# Side-chain replacements in a minibinder against a TauD/TfdA-like protein

The site on this TauD/TfdA-like domain-containing protein from Myxococcota posed a problem of mixed chemistry. Arginines and acidic residues lay beside nonpolar helical surface and a loop rich in glycine and proline, and a 90-residue minibinder had to accommodate them all. All structures and binding effects described here came from computation rather than experiment.

Target sequence: MPDAVVEERFGPWSLRVASRSGLGVVIDGLAGEGSPPSDYVNAILLAPEHRERFFSLVDRVGLVVCKSVGGDDALYREVRGRSSRGRLSQGEYFHHDGCAGPVQPRVVEIRCPYQEVERHTFTAIAPFPEVIEAMLLELPAHLQTGELATARAAILADEPLASDWDDVQGGLNRVIRRSLPAEDQRAYLRRVDGHVGAYREPWEMGECRFIANSNAGHTMQHRRAYVDIHQGKRPNGKLLKRWPAETEVVDCETCER

Starting binder: MKSIFFKYTEEDLRIIEERKKEQEKFFYKLLKKDLTDDDIDEIAEKKIKEAEEELRRNYPNISEEAIDLILDYVDKLAIGVMQYRHMMKG

Predicted starting complex, target first:
């Protein structure tokens, strides 16, 4: 487990680590001389050099959880999903944001600005390779045929997959969605959550999670999980901001006219 | 195109590639318009219905897996366009 978090500085302050895990780190403020700002996440994000240093940390560890984050920003938006042809929304499957868009976000930031009363949702976060392995290993037996059986056998033998992992994930999602009724899809996804050991802590008011969304060396995926009694019907209510890499913004004018 | 789930025919692969490019061109042009997320969602629903009907009419030998992939890409494009607009507002 890397120890990198405590060394980064943001002005006269450093991040105050509340805990560490193989999935990432939990931060609960700034430490150092003077009076660190209580709204420390926004203080970091408003200064471009501090923001870049912080996002580099997110890239390295995959997940940074910040507790006691200040209030709302009008630029943040509620999470919106689309059902793929009337079944579970794409947000209920493990994914990274920006697929098929012109630019993929570098970092996805999700904030919980309220106290969840009934704990209707969880955001499960896990490393991409482990998600793929879990999806293959938890695949229902009647779907373990053809090239899926070959991919599953490769995982069992600790061998690399022959196919690109994004293509594997997309195909797995489509097979599951086509082959199982919605409740069985949810049961499968719950088994995947358990298998990968995802970060699934309940949301706390003022909590913010930063997820390395598009990083060739360390990519995290996330999914929205619902408590069964709500069956994915309730709005999440979380606020989300997607952060691009500064050099990867593409003008839509370059699309053919 | 390589898939671990389904062996697409040569015809399937050609149609998939052609339709993906057409859909990208269509949805990326929406970035120039003053649309809400609800507007884009409605456009995507209409596009999915029209595309499914057109694929089945024009390509009677197309596989169900190819249709599913093509329609799923419309959903991904709609979400991608919404997310890009959201990302660029900050």

## Trial 1: E65Y and L69V

With E65Y and L69V in its third helix, the design was a better predicted binder than the start. Binder Glu65 had only grazed target Arg178, whereas Tyr65 lay against target Leu148, Gly171 and Val175 and hydrogen-bonded to the backbone of Val168 and Leu172. Binder residue 69 moved from target Arg174 to Asp167 as the binder resettled, and binder Phe6 gained contacts while Phe5 lost some. An aromatic ring plausibly suited this nonpolar patch, although neither replacement was tested alone. Both were carried forward.

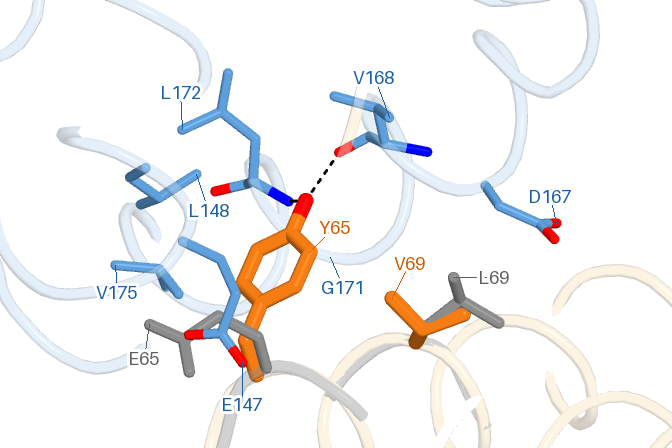
E65Y and L69V near target Leu148, Asp167, Val168 and Val175, with the old binder laid onto the new pose, old side chains gray, new ones orange and target residues blue. In every panel, a dashed line is a polar contact in that particular model; the text follows the consensus of the predictions, so the two can differ.

## Trial 2: K7Q and L71Q

Combining K7Q and L71Q gave a much poorer predicted binder than the best design so far. Binder Lys7 had brushed target Thr150, and Leu71 had rested against target Arg174; neither glutamine kept a lasting contact. The binder moved, and its Lys20 lost a salt bridge to target Asp167. Leucine may have been the better partner for the arginine's hydrocarbon stem.

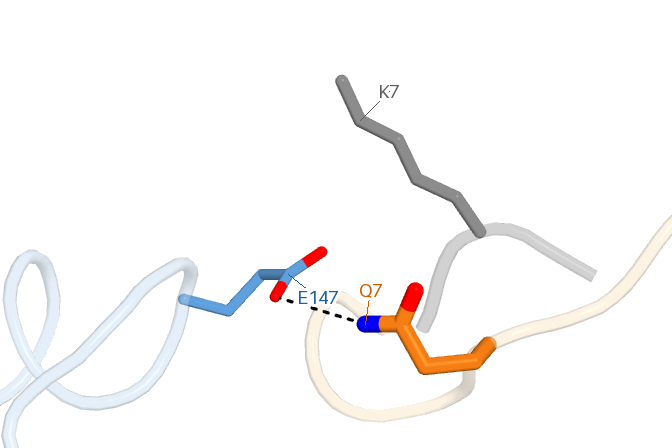
K7Q near target Glu147, with the old binder laid onto the new pose.

## Trial 3: K32G

K32G made the design a poorer predicted binder. Neither residue at this position in the first helix consistently touched the target, yet the binder shifted and its Phe6 lost contacts. Glycine may have loosened the helix.

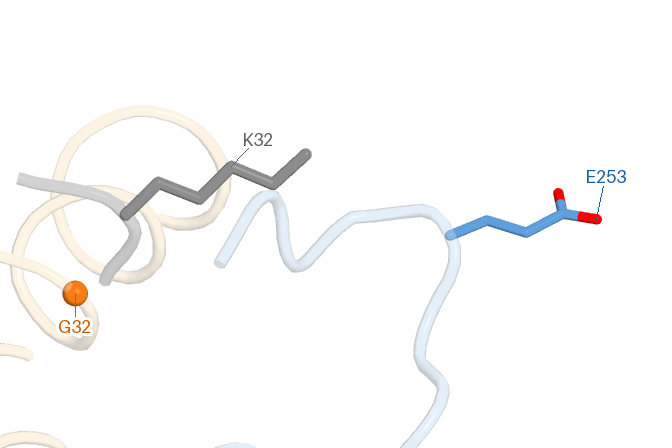
K32G near target Glu253.

## Trial 4: K7F and Y84L

The variant with K7F and Y84L was a far poorer predicted binder. Binder Tyr84 had covered target Pro102 and Val103, while Lys7 was peripheral. The variant could not be placed reliably, so its contacts were unknown. Losing an aromatic face against proline was one possible cause.

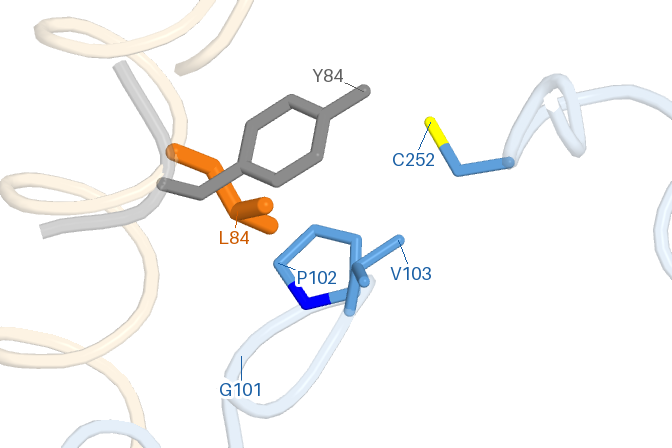
Y84L near target Pro102 and Val103, with the variant laid onto the earlier design's pose.

## Trial 5: M87P

M87P produced a poorer predicted binder. Binder Met87 had nestled among target Val103, Pro105, Arg242 and Pro244, and proline held none of these contacts in the altered pose. It probably lacked methionine's flexible reach and may also have distorted the helix end.

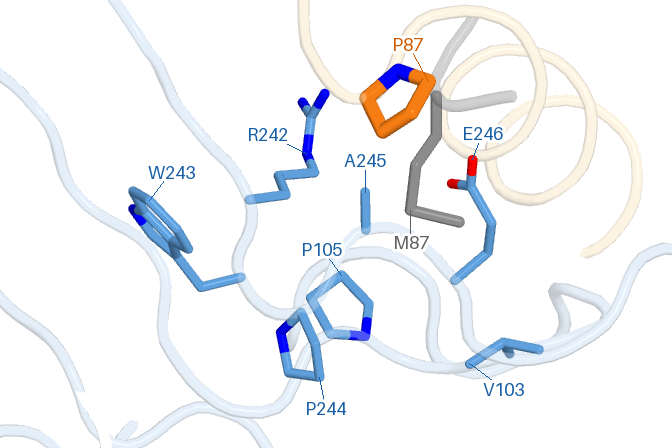
M87P near target Val103, Pro105, Arg242 and Pro244.

## Trial 6: A44I

With A44I in the second helix, the design became a much poorer predicted binder. Neither side chain engaged the target, so the contacts offered no explanation. The branched isoleucine may have crowded the binder's own fold.

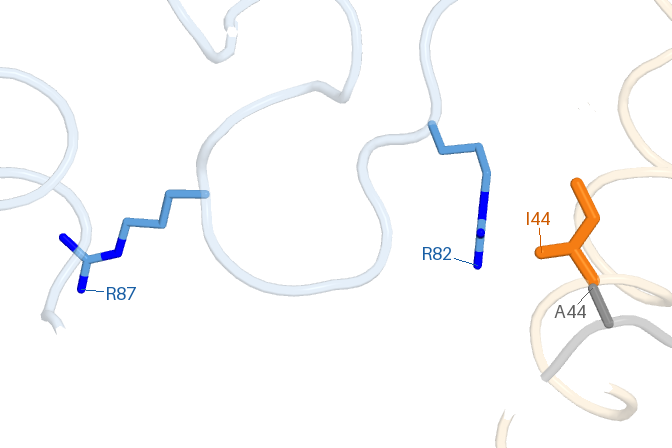
A44I near target Arg82 and Arg87.

## Trial 7: V69H and K76H

V69H together with K76H yielded a poorer predicted binder. Binder Lys76 had touched target Cys99 and hydrogen-bonded to the backbone of Asp166, whereas His76 met Gln90. Binder residue 69 switched from target Asp167 to Arg174. New salt bridges in the shifted complex, including binder Glu64 to target Arg178, apparently did not compensate.

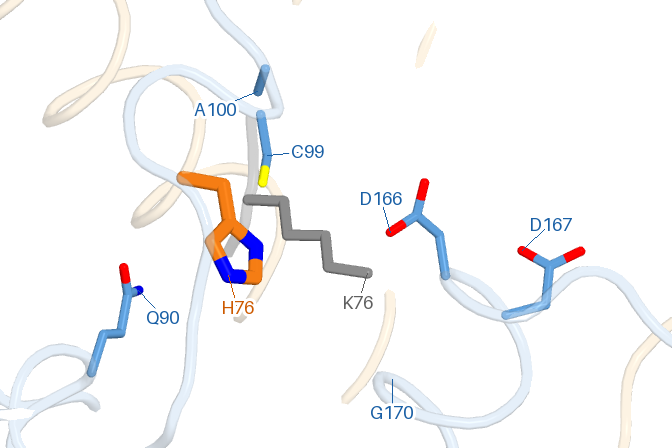
K76H near target Gln90, Cys99 and Asp166.

## Trial 8: D72N and M87K

A far poorer predicted binder resulted from D72N and M87K, and its placement was uncertain. Binder Asp72 had sat against target Gly170 and Arg174, where a negative charge was presumably welcome. Lysine at 87 would have brought positive charge to a largely nonpolar patch beside target Arg242. Either could have been responsible.

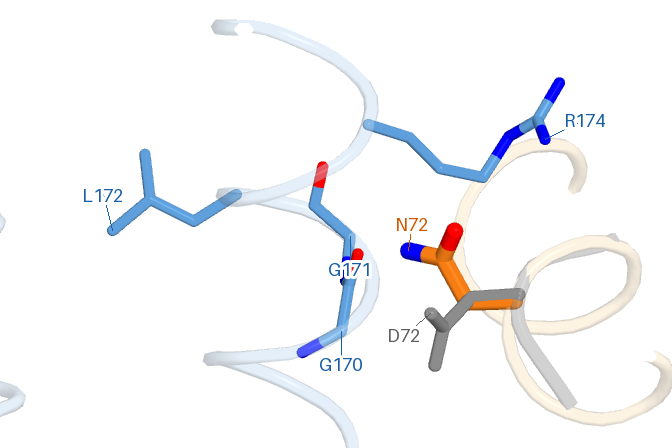
D72N near target Gly170 and Arg174, with the variant laid onto the earlier design's pose.

## Trial 9: Y84Q

Y84Q alone gave a poorer predicted binder. Binder Gln84 still reached target Pro102 but not Val103, and binder Met87 also lost Val103. Binder Lys32 gained a salt bridge to target Asp251. The result suggested that tyrosine's broad ring covered this loop better than a narrow polar chain.

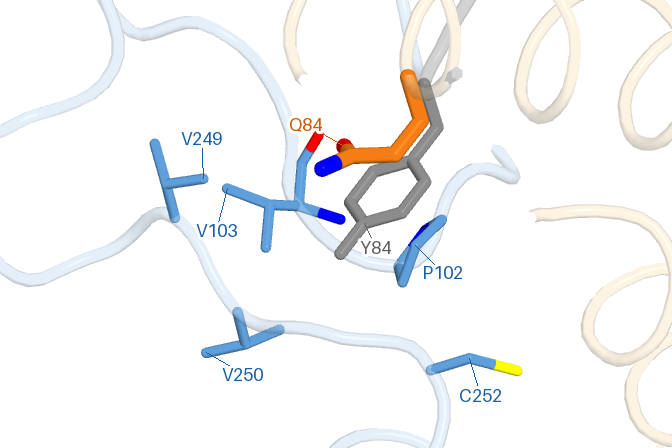
Y84Q near target Pro102 and Val103.

## Trial 10: V69T and H86A

The design carrying V69T and H86A was a much poorer predicted binder. Binder Thr69 hydrogen-bonded to target Arg174 instead of touching Asp167, and Ala86 lost the histidine's faint contacts with target Glu78 and Arg242. The binder also repositioned, costing its Phe6 contacts, so no single cause stood out.

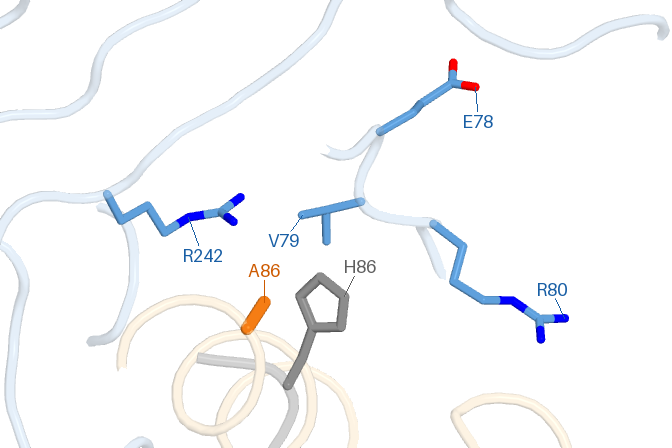
H86A near target Glu78 and Arg242.

## Trial 11: Y28L

Y28L left the design a far poorer predicted binder, without a dependable binding orientation. Binder Tyr28 had hydrogen-bonded to the backbone of target Ala100 and Gly101 while lying against Gly101 and Pro102. Leucine offers neither a flat ring nor a side-chain hydrogen bond, which likely mattered against this exposed backbone.

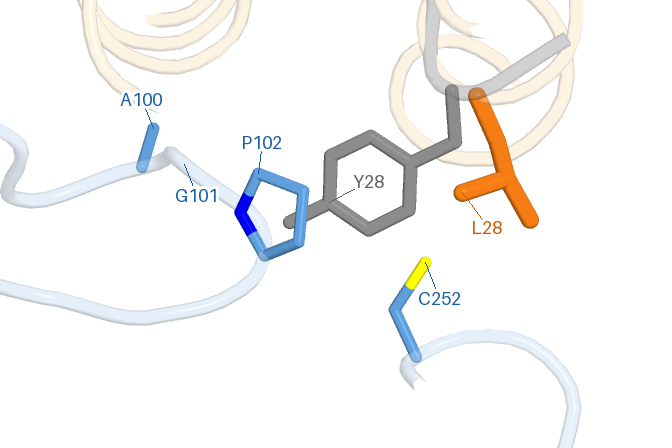
Y28L near target Ala100, Gly101 and Pro102, with the variant laid onto the earlier design's pose.

## Trial 12: Y28W and D41E

Y28W with D41E was a poorer predicted binder. Binder Trp28 kept the ring contacts and the hydrogen bond to target Ala100, but not the bond to Gly101. Binder Glu41 formed a salt bridge with target Arg82, where Asp41 had paired with Arg85. Tryptophan seemed to preserve more of tyrosine's role than leucine had, though its own cost was not isolated.

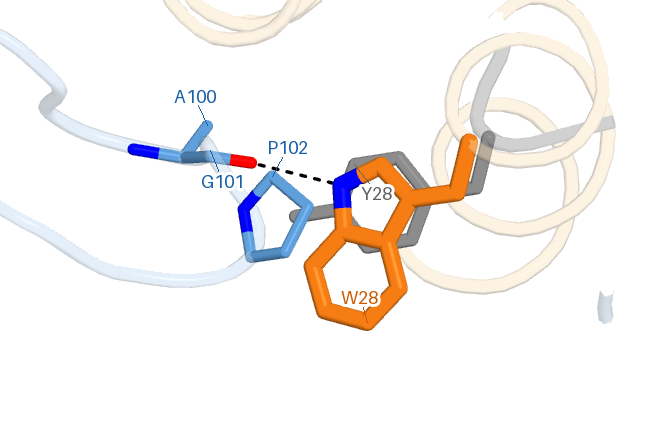
Y28W near target Ala100, Gly101 and Pro102.

## Trial 13: V69A and H86N

Introducing V69A and H86N gave a poorer predicted binder. Binder Asn86 gained hydrogen bonds with target Leu240, Lys241 and Arg242, but Ala69 gave up target Asp167 and only skimmed Arg174. Like histidine and threonine at 69, alanine came with a changed pose and lost binder Phe6 contacts. Valine may have helped seat the helix, but every alternative had a companion replacement.

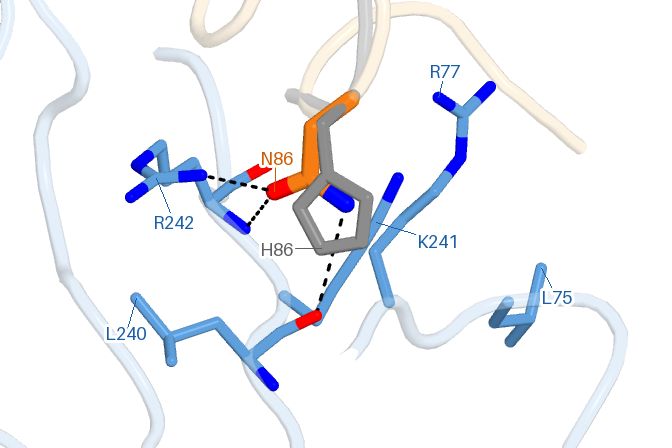
H86N near target Leu240, Lys241 and Arg242, with the old binder laid onto the new pose.

## Trial 14: D68F and V81T

D68F and V81T made a much poorer predicted binder, for which no trustworthy complex emerged. Binder Asp68 had formed salt bridges with target Arg174 and Arg178, which phenylalanine cannot do. Binder Val81 had no regular target partner, but threonine there could have weakened the fold.

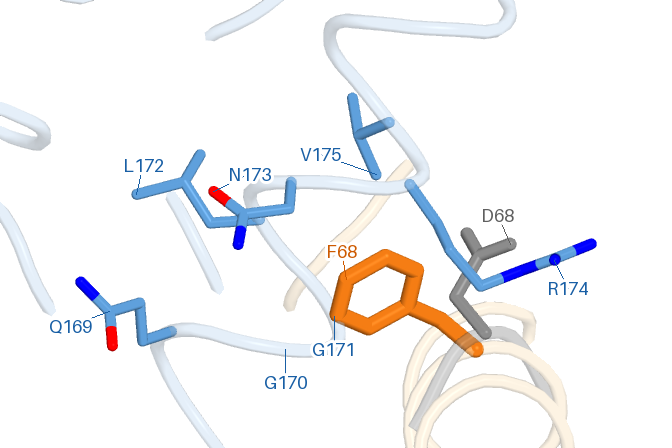
D68F near target Arg174, with the variant laid onto the earlier design's pose.

## Trial 15: Y8K

With Y8K, the design was a better predicted binder than the best design so far. Binder Tyr8, in the N-terminal loop, had lightly touched target Asp164, while Lys8 made no persistent contact. The binder shifted, and its Phe6 left target Glu147. These contacts did not explain the gain, though lysine may have suited an exposed position better. Y8K was carried forward.

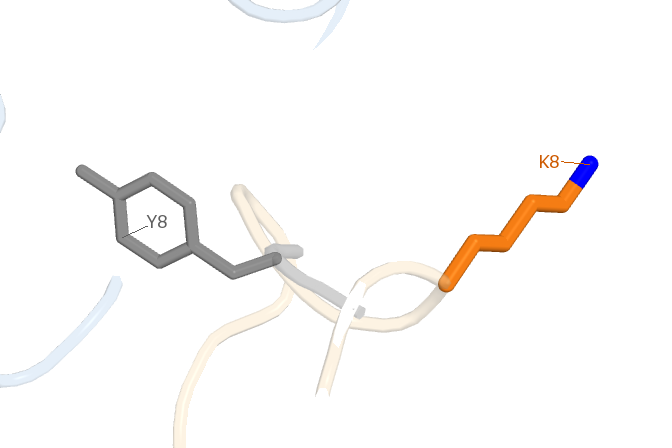
Y8K, with the old binder laid onto the new pose and no target residue near enough to draw.

## Trial 16: D41F and G80D

Adding D41F and G80D gave a far poorer predicted binder that could not be positioned with confidence. Binder Asp41, by then paired with target Arg82, lost the charge needed for that salt bridge. Binder Gly80 had lain close to target Gly98, Gly101 and Pro102, where aspartate might not have fitted.

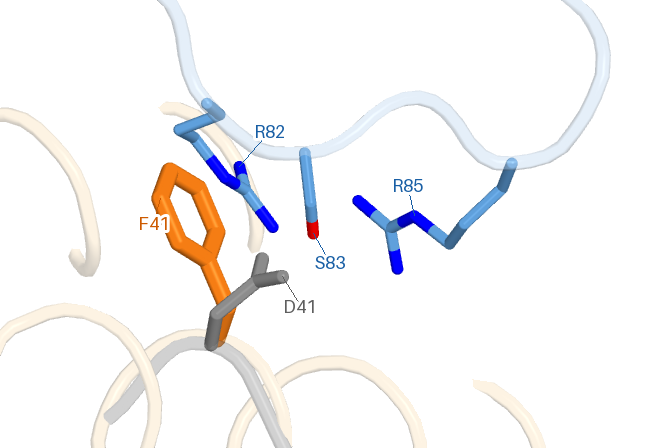
D41F near target Arg82 and Arg85, with the variant laid onto the earlier design's pose.

## The final design

The best design overall carried Y8K, E65Y and L69V. It was a far better predicted binder than the start, with a confidently modelled interface.

Final binder: MKSIFFKKTEEDLRIIEERKKEQEKFFYKLLKKDLTDDDIDEIAEKKIKEAEEELRRNYPNISEYAIDVILDYVDKLAIGVMQYRHMMKG

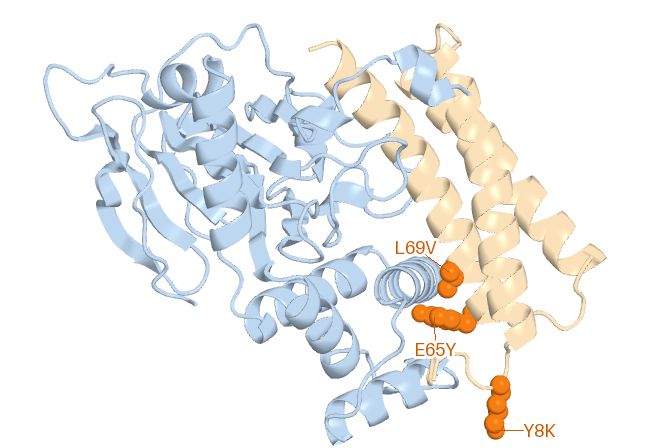
The whole final complex, with the target pale blue, the binder pale orange and side chains differing from the start as orange spheres.

## What the target wanted

The predictions favored aromatic and nonpolar cover for the target loop spanning Ala100 to Pro105: a hydrogen-bonding tyrosine at binder position 28, tyrosine at 84 and methionine at 87. Single replacements supported each of these. Along the target helices, they favored Tyr65 against Leu148 together with Val69 beside Asp167.

Less directly, paired replacements pointed to keeping binder Asp41, Asp68 and Asp72 opposite the target's arginines, Leu71 against Arg174, Lys76 by Cys99 and a small residue at 80. Away from the interface, lysine was preferred to tyrosine at binder position 8.

The predictions argued against removing those rings or acidic groups, putting glycine at 32 or proline at 87, and enlarging Ala44 to isoleucine. New hydrogen bonds or salt bridges did not by themselves make a better predicted binder when existing contacts were lost.